# Fitting a small helical binder to a CheW-like domain

How do you hold on to a surface where oily side chains lie among a negative charge and exposed backbone? Nonpolar groups need covering, while any polar group buried along the way needs a partner to replace the water it loses. That is the problem posed by this site on a CheW-like domain-containing protein from Cyanobacteriota.

The target sequence: MNQNSPPVGEKFLRFQLGEEGIALLPLNVIKQVMQVSVAEILTVPQMPACVLGIYNWRGEMLWMVDIGKFMGFPDLTTSVTDNVMAIAIQVQEQYLGIVVQQINDIELHDLNQINMPSLGLFSPEILPYLEGYLIGADKEVLMVLNGEAIAQAPLWQLNR

The starting 72-residue minibinder: MLDKLFEALSKGFSEEEREEYRERFEEAKAAGLKVSESSLGIPMQLYVILFEEFKKHGGTIDEFLEALRKLQ

In silico complex, binder last:
Amino acid sequence: MNQNSPPVGEKFLRFQLGEEGIALLPLNVIKQVMQVSVAEILTVPQMPACVLGIYNWRGEMLWMVDIGKFMGFPDLTTSVTDNVMAIAIQVQEQYLGIVVQQINDIELHDLNQINMPSLGLFSPEILPYLEGYLIGADKEVLMVLNGEAIAQAPLWQLNR
Amino acid sequence: MLDKLFEALSKGFSEEEREEYRERFEEAKAAGLKVSESSLGIPMQLYVILFEEFKKHGGTIDEFLEALRKLQ
């Protein structure tokens, strides 16, 4: 009889950055996916434009950032509902809230198929935060994000 | 603003708690200023450190955020 193998590959959350960017983030760094009212994010002055503010996440301080803007995509398209989608990630002992345009689905991808990123395909603003990229079934580019690089990016160290 | 934040957060502390918090607050502030040579910004990590110290003195995230909100 047929032996069913476990699914091949790792699980990724697929989401959108701006209107054209498609990103993947490994599920193993994701703590929670949530819908958040913009009113619950406290703006903090003198922060980079990509920093939306502080959210009370289960009694903890969670910084909320527009990751698309950080990586050079257009600002989030605000809706009349005043809600945004956020992904709480954990890297080591640090948490960061990644606010995104749209969360799509969970996908399985083979880590061995991840291509090395290059300047010919990605801008200098994006490259430091990529693990690599995949080509989807419809020939779309899927950016595989590096959660550690994002969590340790200049977001924690303001410009000098 | 950081000096005003200290005053708001430490308002309910005993004198001993307030001085302990002041020492930690000034250390974190000095470290954050070295990182932010622009003088216009304060690193996100600085706020995390300040909140974690506030929490050690019994503070809550809602109290921290309210203090920040009132200064703006």
């Amino acid at each position: 009889m047929n032996q069913n193998s476990p699914p091949v590959g790792e699980k990724f959350l697929r989401f959108q950055l701006g209107e054209e960017g498609i990103a993947l983030l490994p599920l193993n760094v994701i703590k929670q996916v949530m819908q958040v009212s913009v009113a619950e994010i406290l703006t903090v002055p003198q922060m980079p434009a990509c920093v939306l503010g502080i959210y009370n996440w289960r009694g903890e301080m969670l910084w909320m950032v527009d990751i698309g803007k950080f990586m050079g995509f257009p600002d989030l398209t605000t809706s009349v509902t005043d809600n945004v989608m956020a992904i709480a990630i954990q890297v080591q002992e640090q948490y960061l809230g990644i606010v995104v345009q749209q969360i799509n689905d969970i996908e399985l991808h083979d880590l061995n198929q991840i291509n090395m990123p290059s300047l010919g395909l990605f801008s200098p603003e994006i490259l430091p935060y990529l693990e690599g990229y995949l080509i989807g079934a419809d020939k779309e580019v899927l950016m595989v994000l590096n959660g550690e690089a994002i969590a340790q990016a200049p977001l924690w160290q303001l410009n000098r | 603003m950081l000096d005003k934040l200290f005053e708001a957060l430490s308002k309910g502390f005993s004198e001993e708690e307030r001085e302990e918090y002041r020492e930690r607050f000034e250390e974190a502030k000095a470290a954050g200023l070295k990182v932010s040579e622009s003088s216009l910004g304060i690193p996100m990590q600085l706020y995390v450190i300040l909140f974690e110290e506030f929490k050690k003195h019994g503070g809550t995230i809602d109290e921290f955020l309210e203090a920040l909100r009132k200064l703006q």

Every structure here is computed, and every change in binding is a prediction, not a measurement. The binder meets the target mainly through its third and fourth helices. Each variant is built on the current lead, the best design so far, and compared with it.

## The faces of helices 3 and 4

What do Q to N at position 45 and F to K at position 64 do to binding? They weaken it sharply in the prediction. The binder's Q45, on helix 3, lies against target W156, and its F64, on helix 4, against target M61. The variant has no reliable docked arrangement, so its contacts are unknown, though a charged lysine seems a poor partner for methionine.

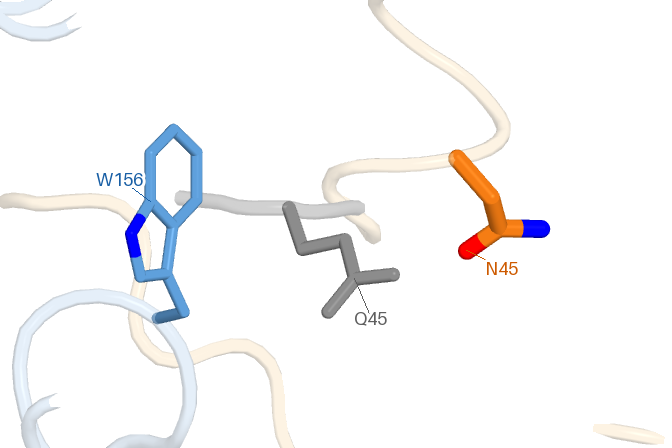
Q to N at position 45, overlaid on the earlier design's pose near target W156, with the old side chain gray, the new one orange and target residues blue. In every panel, a dashed line is a polar contact in that particular model; the discussion ignores those that don't recur across predictions.

What are E to I at position 52 and L to N at position 65 likely to do? Likely diminish binding a great deal. Replacing the binder's E52 removes a negative charge near target E60, but its L65 covers target L42 and I54, greasy neighbors that probably suit asparagine badly. Again, no dependable pose emerges to settle the cause.

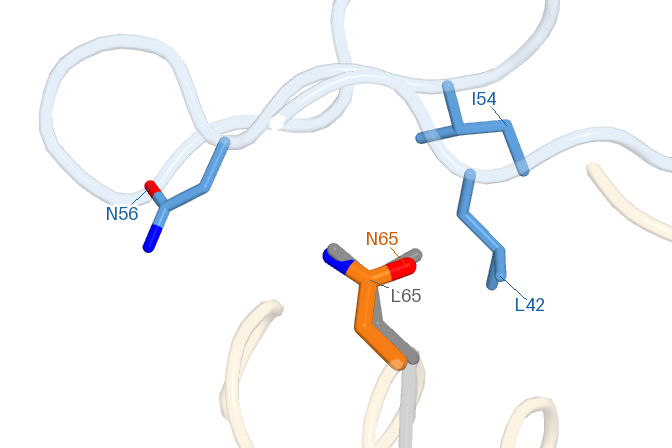
L to N at position 65, overlaid on the earlier design's pose, with target L42, I54 and N56.

True or false: I to G at position 42 and V to T at position 48 make a weaker binder. False, predicted binding improves, and this variant becomes the current lead. The binder's V48 only grazes target M61 and W63, whereas the similarly sized threonine hydrogen-bonds to W63. Position 42 makes no lasting contact as either residue, yet neighboring G41 gains a backbone hydrogen bond to target P154, perhaps because glycine lets the helix start adjust. Either edit could contribute, and the gain comes despite binder Y47 losing touch with target M61.

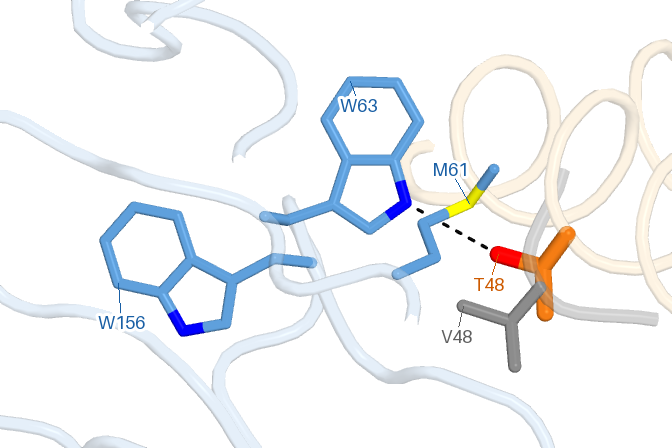
V to T at position 48, with target M61, W63 and W156.

Do L to W at position 40 and I to V at position 61 weaken or strengthen the grip? They are predicted to weaken it. The binder's L40, in the loop before helix 3, rests on target P154 and L155. Tryptophan keeps only L155, and the backbone bond from G41 disappears, suggesting that the bulk disturbs this loop. On helix 4, valine retains isoleucine's partners, target N56, G59, E60 and M61, but may fill the space less well.

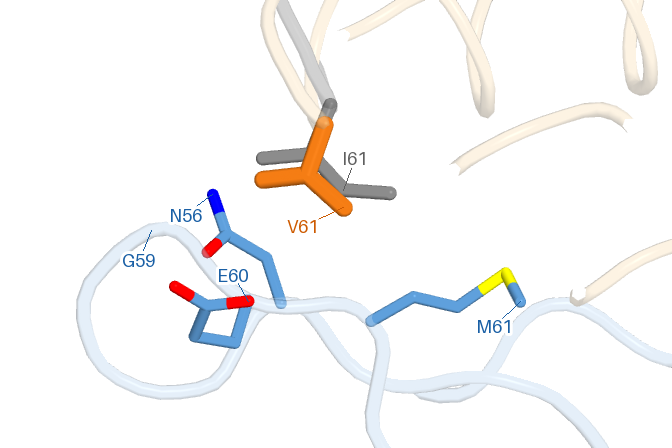
I to V at position 61, with target N56, G59, E60 and M61.

## The middle of helix 3

Does binding survive M to I at position 44 and F to M at position 51 intact? No, modelled binding weakens. Isoleucine touches the same target residues as the binder's M44 (M47, V51, W63 and W156), and the new methionine still meets target M61. Binder I61 loses contact with target E60, but the contacts explain little. Branching at 44 or the missing ring at 51 may worsen the fit.

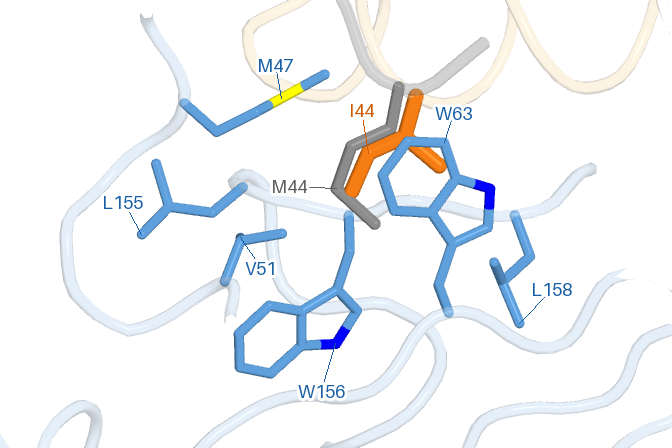
M to I at position 44, with target M47, V51, W63, L155, W156 and L158.

What do Y to H at position 47 and F to T at position 51 do to binding? They cause a large predicted loss. The binder's Y47 spans target V44, M47 and W63, while histidine reaches only W63. Threonine at 51 still touches target M61, and the binder's hydrogen bonds to the backbone of target P154 and Q157 vanish. Shrinking both aromatics probably leaves too much nonpolar surface uncovered.

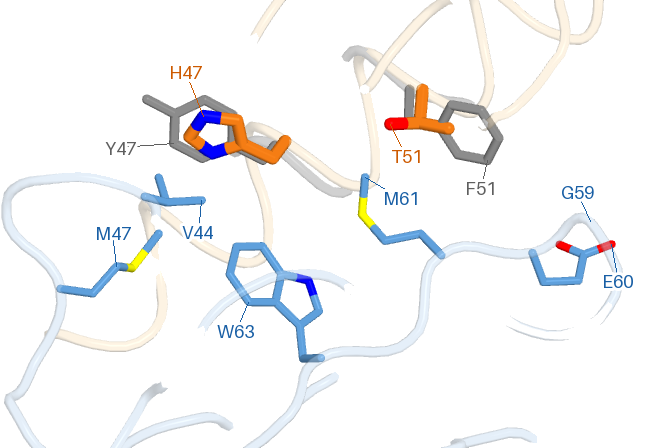
Y to H at position 47 and F to T at position 51, with target V44, M47, G59, E60, M61 and W63.

## The binder's tail and its other contacts

What are L to H at position 40 and Q to N at position 72 likely to do? Likely nothing much, and the current lead stays. Histidine only brushes target P154 and L155, so leucine's close packing there appears dispensable. At the binder's last residue, asparagine does what glutamine does, hydrogen-bonding to the backbone of target T43 and leaning on P45.

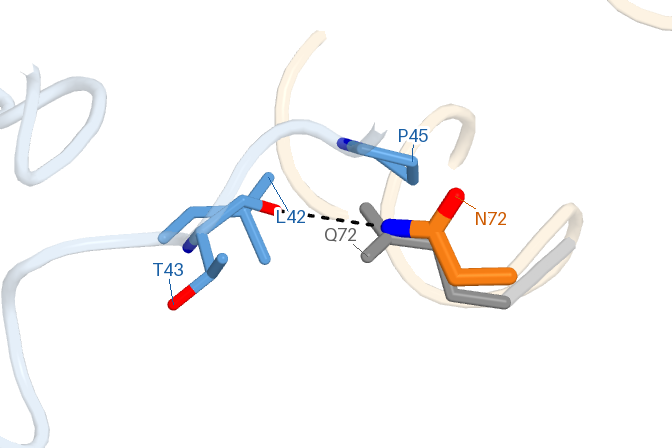
Q to N at position 72, with target L42, T43 and P45.

True or false: F to K at position 64 and Q to Y at position 72 make a weaker binder. True, far weaker by prediction. Lysine gives up phenylalanine's contact with target M61, and tyrosine keeps target P45 but loses the bond to T43. Both variants with lysine at 64 fare badly, hinting that this position needs a hydrophobic residue, though neither isolates the edit.

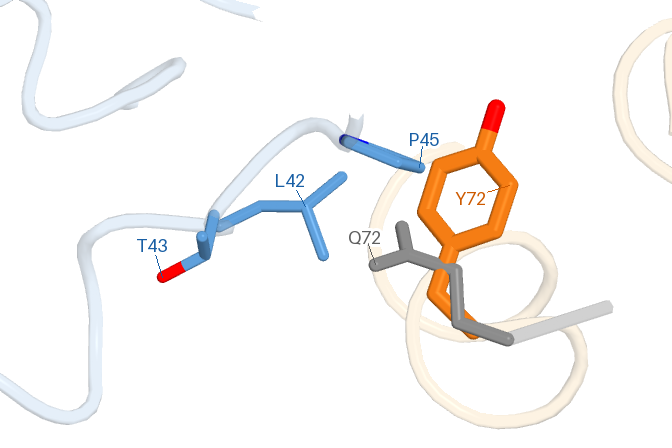
Q to Y at position 72, with target L42, T43 and P45.

## Around target E60 and the far loop

Do V to L at position 35 and F to Y at position 51 loosen or tighten the grip? They are predicted to tighten it, and this variant becomes the current lead. Tyrosine preserves the ring against target M61 and adds a hydrogen bond to target E60, while the binder's E52 no longer sits near that like charge. Position 35, on helix 2, has no steady target contact before or after. Tyrosine is the more visible explanation, but an indirect effect of leucine remains possible.

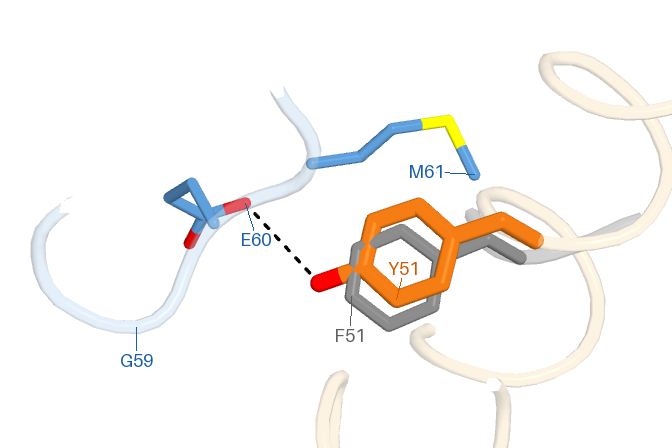
F to Y at position 51, with target G59, E60 and M61.

Does binding survive G to A at position 41 and Q to R at position 45 intact? Yes, it is essentially unchanged in the model, so neither edit is kept. Alanine retains glycine's backbone bond to target P154 and adds contact with W156. Arginine trades glutamine's bond to the backbone of target Q157 for contact with R160. Gains and losses may simply cancel.

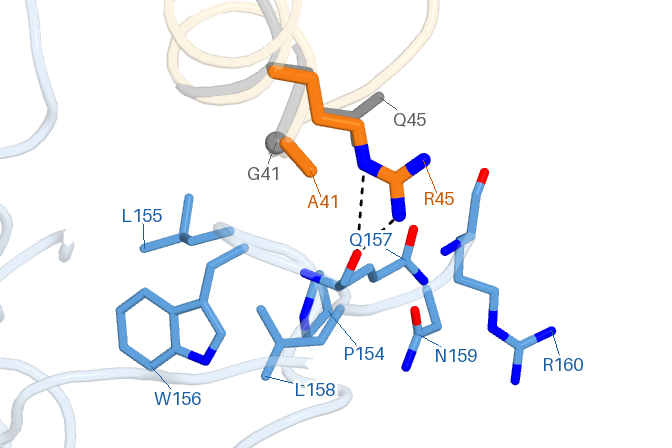
G to A at position 41 and Q to R at position 45, with target P154 through R160.

What do Q to R at position 45 and Y to T at position 51 do to binding? They weaken predicted binding. Arginine again forfeits the bond to target Q157, this time settling against L158. Threonine touches target M61 but lacks tyrosine's bond to E60. Since the previous variant tolerates arginine, suspicion falls on position 51, where a hydroxyl on a short side chain seems insufficient.

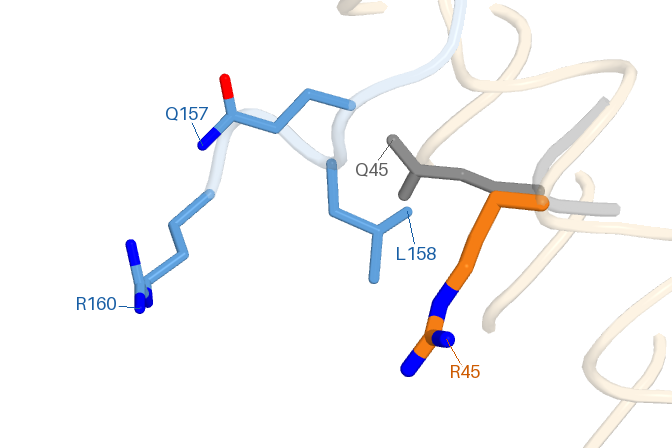
Q to R at position 45, with target Q157, L158 and R160.

What are L to A at position 40 and Y to D at position 51 likely to do? Likely diminish binding severely. The binder shifts on the target, and alanine keeps target L155 but not P154. Aspartate still touches target M61, but replaces a hydrogen-bond donor to E60 with a negative charge, which plausibly repels it.

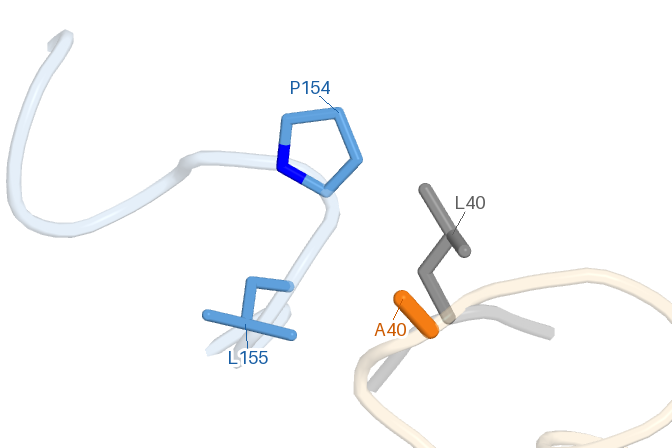
L to A at position 40, with target P154 and L155.

## The end of helix 4 and the hydrophobic contacts

True or false: Y to D at position 51 and Q to A at position 72 make a weaker binder. True, the predicted drop is steep. No trustworthy pose is found, so the explanation rests on chemistry: neither replacement can supply the side-chain hydrogen bond that tyrosine offers target E60 or glutamine offers the backbone of target T43.

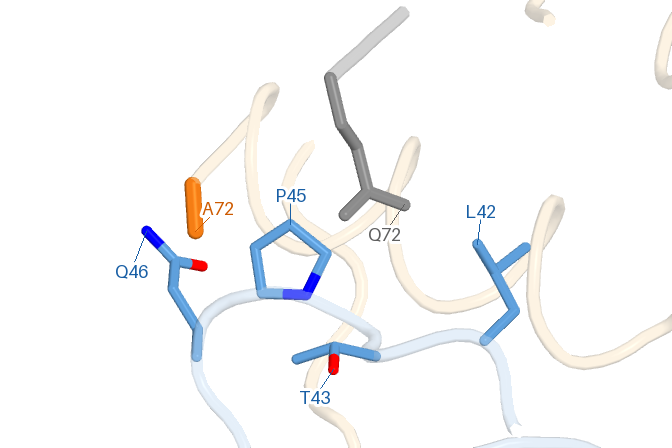
Q to A at position 72, overlaid on the earlier design's pose, with target L42, T43, P45 and Q46.

Do L to I at position 65 and Q to K at position 72 weaken or strengthen the grip? Neither, the computed grip holds steady, and the current lead stays. Isoleucine matches leucine's contacts with target L42, I54 and N56. Lysine gives up target P45 but keeps the bond to the backbone of T43 and also bonds to its side chain. Both replacements seem to preserve the essential chemistry.

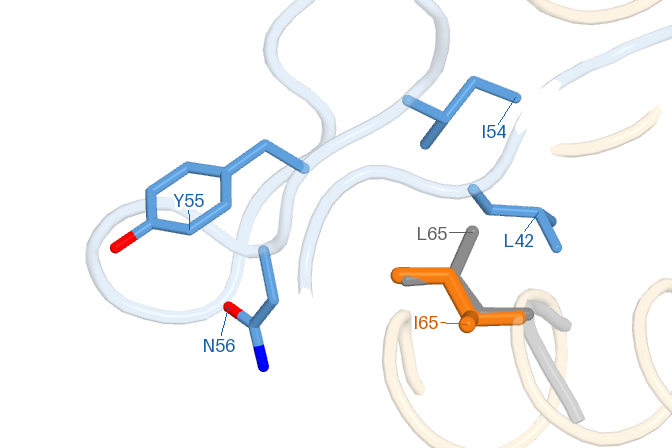
L to I at position 65, with target L42, I54, Y55 and N56.

Does binding survive M to R at position 44 and Q to L at position 72 intact? No, it is predicted to fall a long way. Arginine keeps methionine's contacts with target W63 and W156 and bonds to the backbone of W156 and Q157, but loses target V51. Those bonds may not repay the cost of a charge in a greasy pocket. Leucine, meanwhile, touches target P45 without bonding to T43.

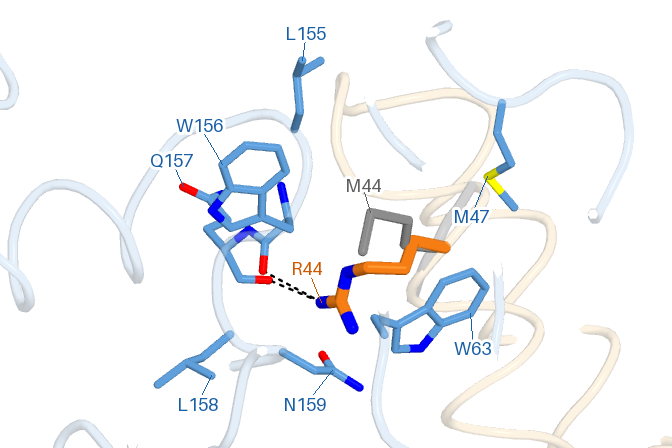
M to R at position 44, with target M47, W63 and L155 through N159.

What do P to V at position 43 and L to K at position 68 do to binding? They weaken it greatly in the model. Valine scarcely reaches target M47, which proline rests against, and the binder's G41 switches its backbone bond from target P154 to L155. Lysine retains leucine's contact with target L42 and adds V44, but brings charge to a nonpolar patch. A rearranged helix start and that mismatch could both matter.

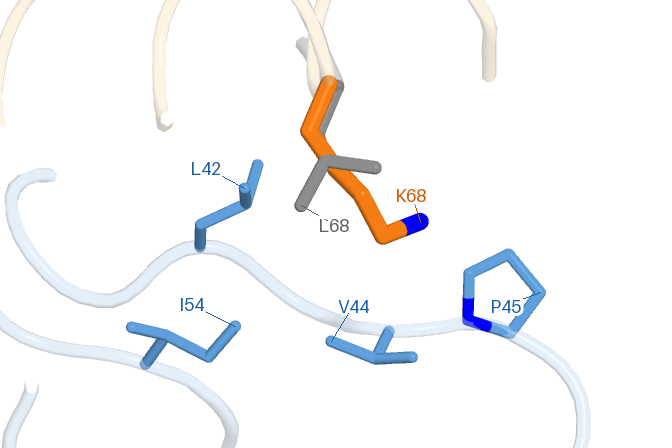
L to K at position 68, with target L42, V44, P45 and I54.

What are Y to D at position 51 and I to H at position 61 likely to do? Likely diminish binding heavily. Histidine keeps isoleucine's partners and adds hydrogen bonds to the backbone of target E60 and M61, while aspartate loses tyrosine's bond to E60. Every variant with aspartate at 51 does far worse, consistent with charge repulsion, so histidine's own effect remains unclear.

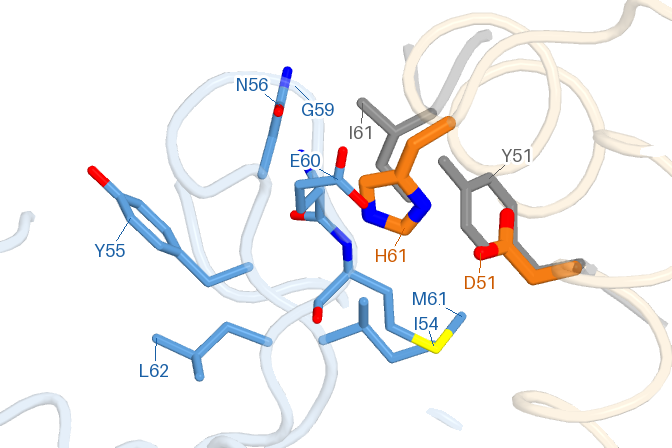
I to H at position 61 and Y to D at position 51, with target I54, Y55, N56 and G59 through L62.

## What this target wants

The best design overall carries V to L at position 35, I to G at position 42, V to T at position 48 and F to Y at position 51. It has a confidently modelled interface and far better predicted binding than the start.

Its sequence: MLDKLFEALSKGFSEEEREEYRERFEEAKAAGLKLSESSLGGPMQLYTILYEEFKKHGGTIDEFLEALRKLQ

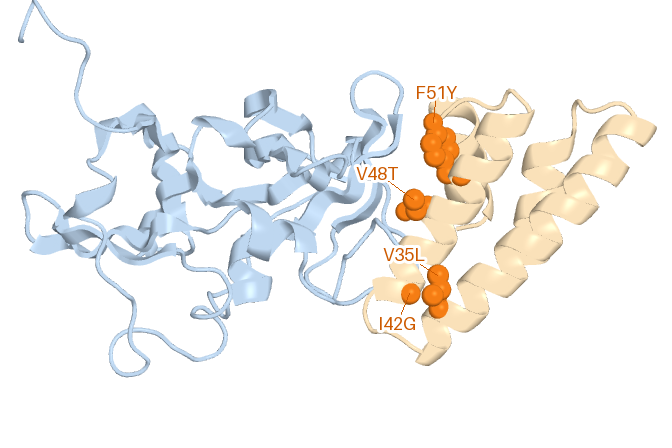
The final complex, with the target pale blue, the binder pale orange and side chains that differ from the start as orange spheres.

Edits come in pairs, so individual preferences are inferences. The predictions favor a hydrophobic center: binder M44 and Y47 around target W63, P43 against target M47, I61 and F64 on target M61, and leucine or isoleucine at 65 with L68 over target L42.

Around it, they favor well-placed polar groups: threonine at 48 for target W63, tyrosine at 51 for E60, and a donor such as glutamine, asparagine or lysine at 72 for T43. Glycine at 42 accompanies the backbone bond from position 41 to target P154. The binder's K55 salt bridge to E60 and D62 bond to N56 are present in both the starting and final designs but go untested.

The predictions argue against charge at 44, 64 or 68, asparagine at 65, smaller residues at 47 or 51, and especially aspartate facing target E60. Extra hydrogen bonds do not appear to rescue a design that gives up its hydrophobic fit.